Biochemist: The target is the transposase from transposon Tn916.

Target sequence: MTQEEMKHIDPSGNHTISHLCEAWKLSMRYQVKPSTFACYATIIQKHIRPSIGTVEMEEMNNEILSEFILDRQSRGLSANTMRLILFLLKSIIRAGERRGICPAEPLDFFLPKDRGYEMKLLSQDNRRKLLSWLAGCRTNFELGLLLSLSTGIRVGELCGMKWEDVDLEEGVLHIRRTVSRIRNTDQKNTAAKTVLYIGSPKTGTSQREIPLPDFMIPRLKEKKREAGCYLLTGRTGCMEPRGVQRRFKNLLRKLRLPDVNIHALRHSFASQWIENGFDSKSLSEILGHSSVKITMDIYVHSNMSQKKVYMDQMTAV

Starting minibinder: MSFPLELFEILYELFKDTEDEEISWLAFIYRALMRRARRRGDPELAREYAREFLENLMRYLEEEEE

Structural biologist: Every verdict on binding here comes from a prediction, with structures and outcomes alike computed rather than measured.

Biochemist: What does the binder substitution Leu26→Met, in helix 2, do?

Structural biologist: It gives a better predicted binder and becomes the baseline, the design that later rounds build on. Both side chains rest against the target's Val292, so the contacts don't explain the gain.

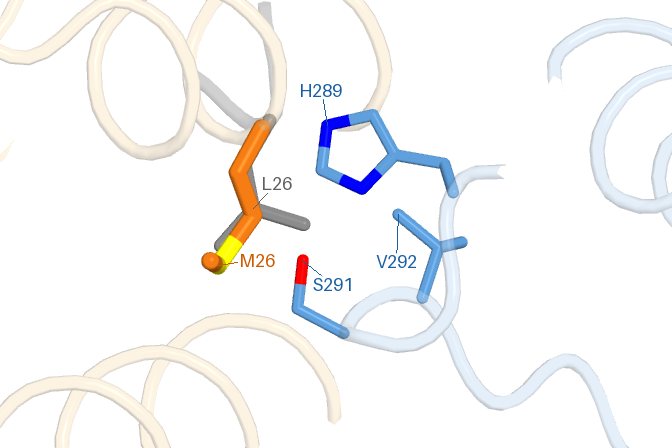
Leu26→Met, with the old side chain in gray, the new one in orange, and target His289, Ser291 and Val292 in blue. Dashes in these pictures mark polar contacts in a single prediction; the discussion ignores those that don't recur across predictions.

Biochemist: And Ile10→Lys, in helix 1?

Structural biologist: It is predicted to destabilize the complex, so Ile10 stays. Isoleucine lies against target Phe87, Lys90, Ser91 and Arg94, while lysine keeps only Phe87. Binder Glu6 also loses its salt bridge to target Arg98. A positive charge probably suits this already basic patch poorly.

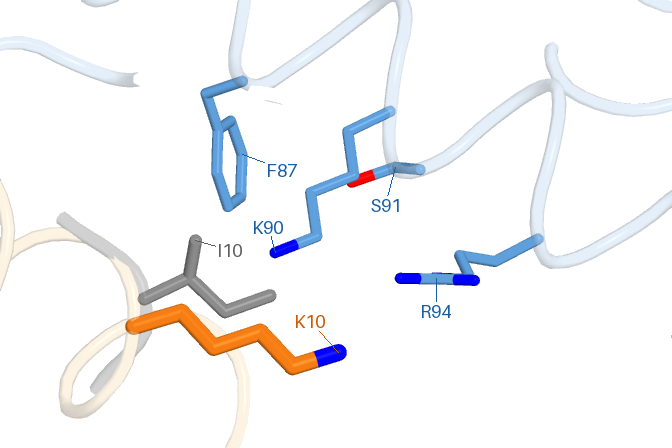
Ile10→Lys beside target Phe87, Lys90, Ser91 and Arg94.

Biochemist: What about Asp17→Asn, in the loop after helix 1, with Glu48→Gly in helix 3?

Structural biologist: The pair comes out ahead in the prediction, and both are kept. Asp17 sits near the similarly charged target Asp114. Neutral asparagine instead hydrogen-bonds to the backbone of target Tyr117 and Met119, and touches Tyr117 and Glu118. Gly48 gives up most of the contact with target Met296. Relief of repulsion is a plausible cause, but neither substitution is isolated.

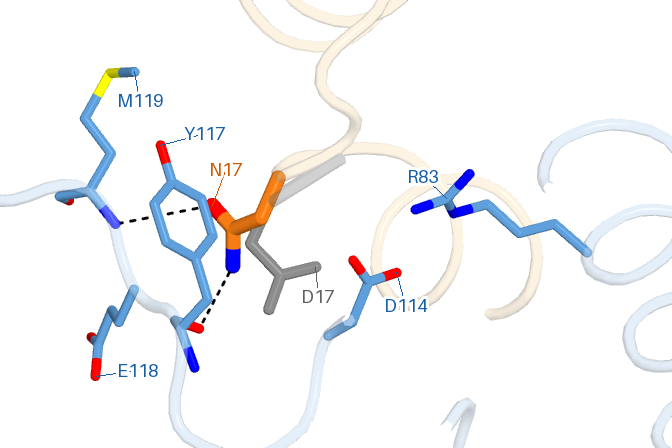
Asp17→Asn among target Asp114, Tyr117, Glu118 and Met119.

Biochemist: How does Gly48→Met fare from there?

Structural biologist: The prediction is about level, and glycine remains. Methionine reaches target Thr295, where glycine only grazes Met296, but packing here seems to add little.

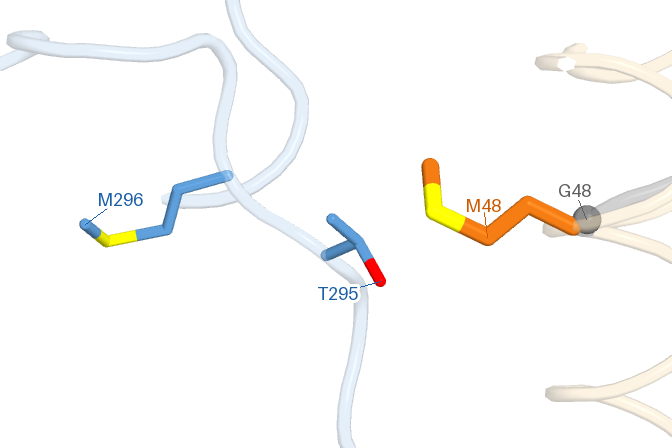
Gly48→Met near target Thr295 and Met296.

Biochemist: What happens with Pro4→Leu, early in helix 1?

Structural biologist: It is expected to enhance affinity and joins the baseline. Proline has no consistent target partner, whereas leucine meets Gln31. Binder Phe3 and Leu7 also pick up target Trp24. Proline constrains the backbone, so replacing it may help this end of the helix settle against the target.

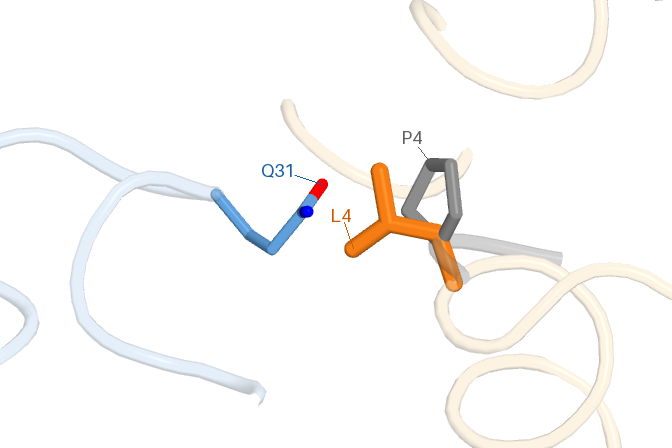
Pro4→Leu beside target Gln31.

Biochemist: And Arg51→Gln with Glu55→Lys, both in helix 3?

Structural biologist: That design is a far poorer predicted binder, and neither is kept. Gln51 retains the hydrogen bond to target Gln31's backbone but loses the packing there. Glu55 fits against target Val32, Lys33 and Thr36 and hydrogen-bonds to Lys33's backbone. Lys55 loses all that and puts a positive charge beside Lys33. That looks like the main cost, though Gln51 may contribute.

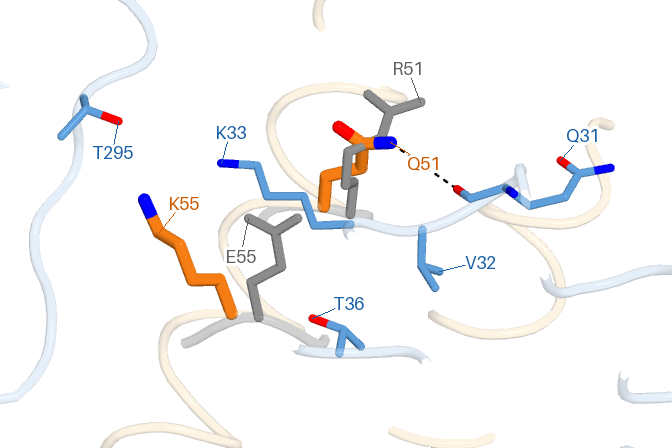
Glu55→Lys and Arg51→Gln with target Gln31, Val32, Lys33 and Thr36.

Biochemist: What about Leu14→Phe, in helix 1, together with Glu55→Asn?

Structural biologist: They roughly tie with the baseline in silico, so it stands. Phe14 keeps leucine's contacts with target Arg83, Leu86 and Phe87 and extends to Lys90, Phe109 and Leu111. Asn55 still engages target Val32 and Lys33, and hydrogen-bonds to Thr36. A wider footprint need not mean better predicted binding.

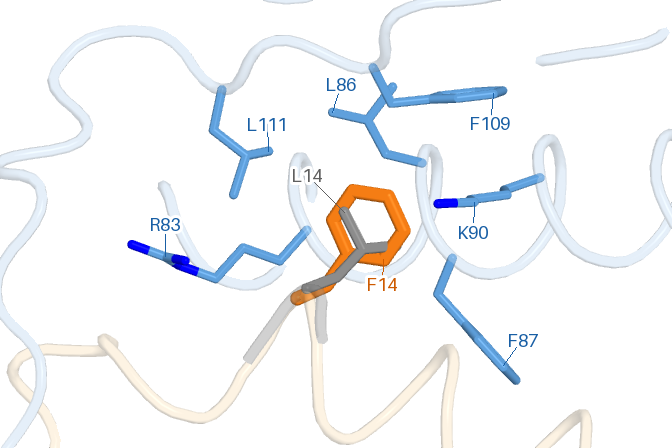
Leu14→Phe amid target Arg83, Leu86, Phe87, Lys90, Phe109 and Leu111.

Biochemist: Suppose Glu55→Asn comes with Met58→Thr, a turn along helix 3?

Structural biologist: Predicted binding hardly moves, and neither is adopted. Asn55 behaves as before. Met58 nestles among target Thr36, Cys39, Tyr40, Ile43 and Leu84. The shorter threonine misses Ile43 and Leu84 but hydrogen-bonds to Tyr40, which may compensate.

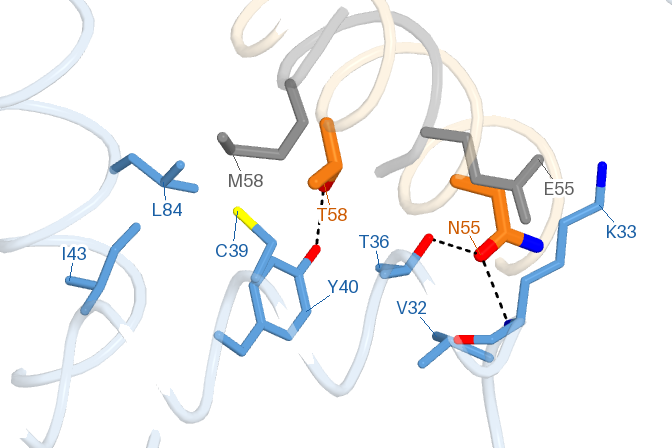
Met58→Thr and Glu55→Asn with target Val32, Lys33, Thr36, Cys39, Tyr40, Ile43 and Leu84.

Biochemist: How does Leu7→Gln, in helix 1, do?

Structural biologist: Expected affinity is about the same, so Leu7 stays. Glutamine preserves contact with target Met28 and Phe87, loses Trp24 and gains a hydrogen bond to Tyr40. It looks like an even trade of nonpolar for polar contact.

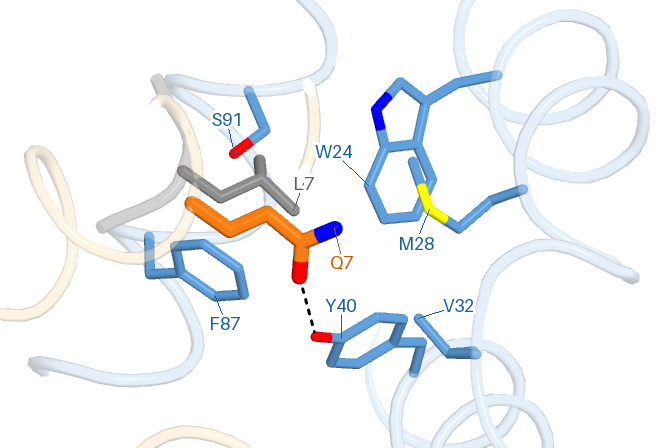
Leu7→Gln near target Trp24, Met28, Tyr40 and Phe87.

Biochemist: And Ile29→Leu, in helix 2, with Met58→Val?

Structural biologist: The prediction is a draw, leaving the baseline unchanged. Ile29 only brushes target Ala270, Ile274 and Ile294, while leucine settles on Ile294. Val58 keeps target Thr36, Cys39 and Tyr40 but has no hydrogen bond to offset losing Ile43 and Leu84. Methionine's longer reach may simply be dispensable.

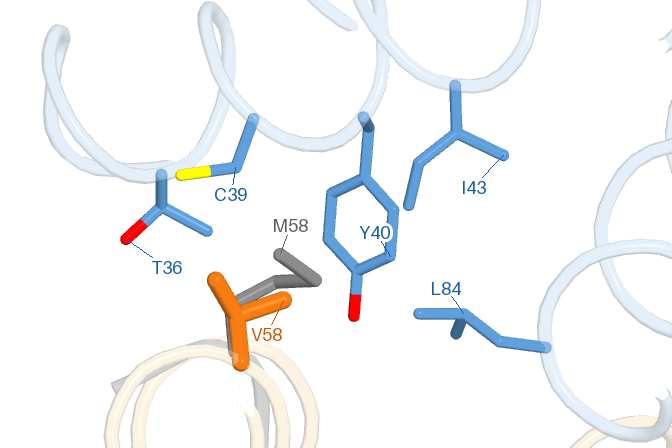
Met58→Val beside target Thr36, Cys39, Tyr40, Ile43 and Leu84.

Biochemist: What does Glu55→Asn do alone?

Structural biologist: It makes no clear difference in silico, and Glu55 is retained in this round. Asparagine holds the packing on target Val32 and Lys33 and the bond to Lys33's backbone, while hydrogen-bonding to Thr36. Negative charge therefore seems unnecessary here.

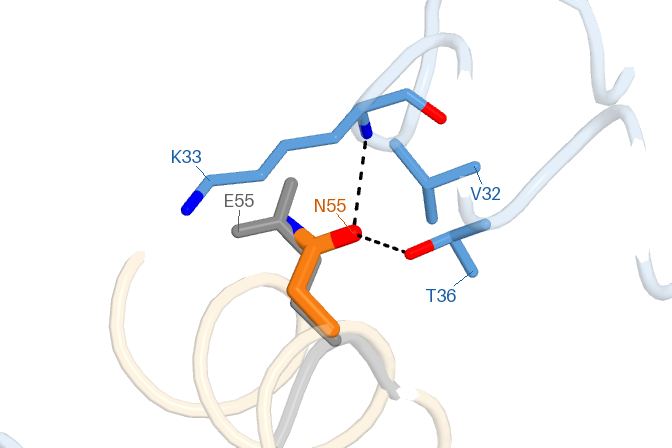
Glu55→Asn with target Val32, Lys33 and Thr36.

Biochemist: What about Leu14→Phe with Arg47→Asp, in helix 3?

Structural biologist: The complex is predicted to be about as stable as before, so neither carries forward. The ring at 14 again adds target Lys90 and Phe109 to no evident benefit. Position 47 makes no lasting target contact with either charge.

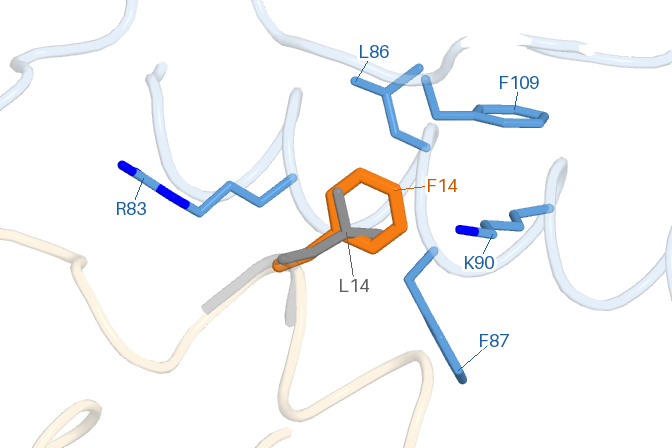
Leu14→Phe near target Arg83, Leu86, Phe87, Lys90 and Phe109.

Biochemist: And Met58→Thr by itself?

Structural biologist: It is a comparable predicted binder, and Met58 stays. Threonine again trades target Ile43 and Leu84 for a hydrogen bond to Tyr40. Methionine, threonine and valine all cover target Thr36, Cys39 and Tyr40, which may be enough.

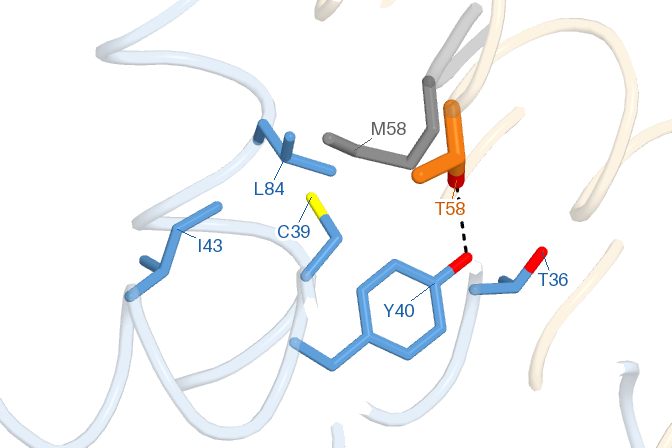
Met58→Thr among target Thr36, Cys39, Tyr40, Ile43 and Leu84.

Biochemist: What comes of Asp20→Leu, in the loop before helix 2?

Structural biologist: It is expected to reduce affinity sharply and is dropped. Aspartate hydrogen-bonds to target Asn80, which leucine scarcely reaches. Yet that bond also vanishes in rounds with no penalty, so its loss can't explain this alone. Perhaps the loop needs a small polar residue to hold its shape.

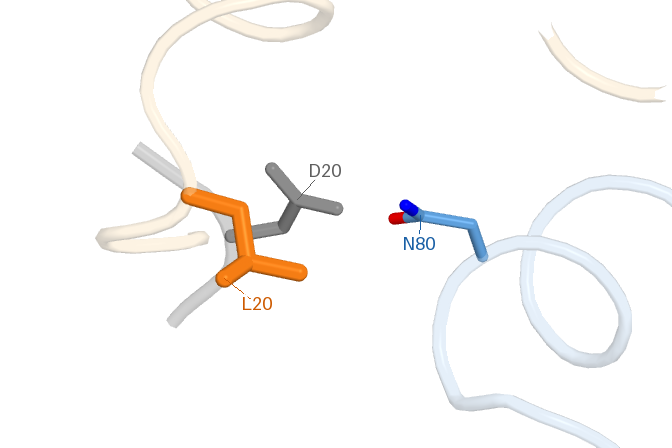
Asp20→Leu beside target Asn80.

Biochemist: How about Ser24→His, in helix 2, with Glu55→Asn?

Structural biologist: This design outperforms the baseline in silico and replaces it. Serine has no regular target contact, but the longer histidine hydrogen-bonds to target His267. Binder Glu21 also gains a salt bridge to target Arg154, and Asn55 makes its familiar contacts. Since Glu55→Asn alone changes little, His24 probably drives the gain, though the two might cooperate.

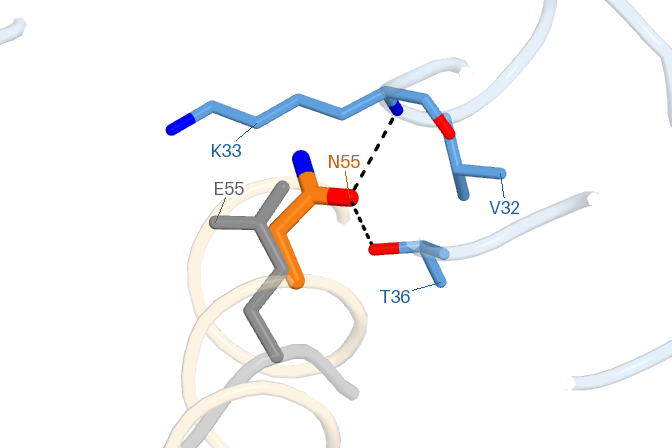
Glu55→Asn alongside target Val32, Lys33 and Thr36.

Biochemist: And Leu14→Phe with His24→Phe?

Structural biologist: The pair comes out behind in the prediction, and neither is kept. Phe14 spreads onto target Lys90, Phe109 and Leu111 again. Phe24 leans on target His267, but its ring cannot make histidine's hydrogen bond. Earlier pairs containing Phe14 come out level, so position 24 is the likelier cause.

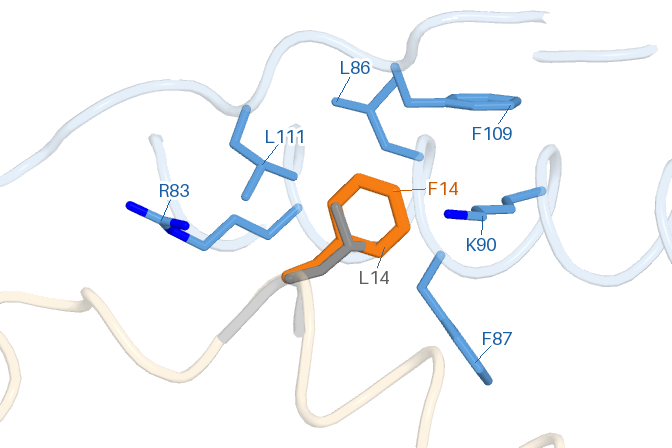
Leu14→Phe with target Arg83, Leu86, Phe87, Lys90, Phe109 and Leu111.

Biochemist: Which design is best overall?

Structural biologist: The one carrying Pro4→Leu, Asp17→Asn, Ser24→His, Leu26→Met, Glu48→Gly and Glu55→Asn. It is a far better predicted binder than the starting design, and its interface is modelled with confidence.

Its sequence: MSFLLELFEILYELFKNTEDEEIHWMAFIYRALMRRARRRGDPELARGYAREFLNNLMRYLEEEEE

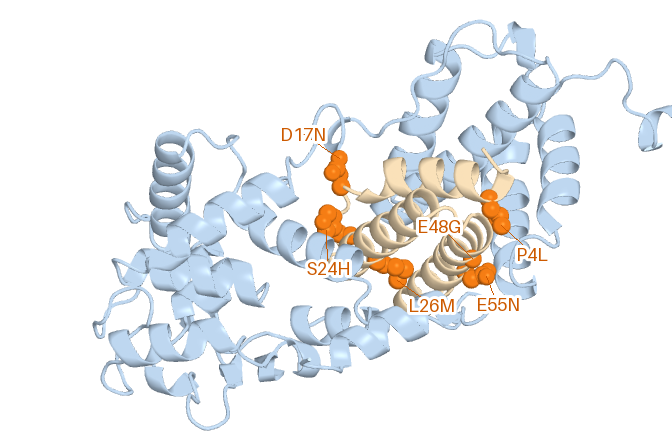
The whole final complex, with the target in pale blue, the binder in pale orange and the substituted side chains as orange spheres.

Biochemist: So what does this target want from a binder?

Structural biologist: The predictions favor nonpolar helix faces with well-placed hydrogen bonds. On helix 1, binder Phe3, Leu7, Ile10, Leu11, Leu14 and Phe15 cover the target around Met28, Leu84 and Phe87, and leucine is preferred to proline at 4. On helix 2, binder Trp25, Phe28, Ile29 and Leu33 cover the region around target His267 and Ile274, and methionine is preferred to leucine at 26. Binder position 58 meets target Thr36, Cys39 and Tyr40 and tolerates smaller side chains.

Polar residues are favored at binder position 20 and probably at 17 and 24, where asparagine bonds to the backbone of target Tyr117 and histidine to target His267. Either glutamate or asparagine serves at binder position 55, next to target Lys33.

The predictions argue against lysine at 10 and leucine at 20 and, less certainly because they come in pairs, lysine at 55 and phenylalanine at 24. Extra bulk at 14 or 48 adds contact without an evident gain in predicted affinity.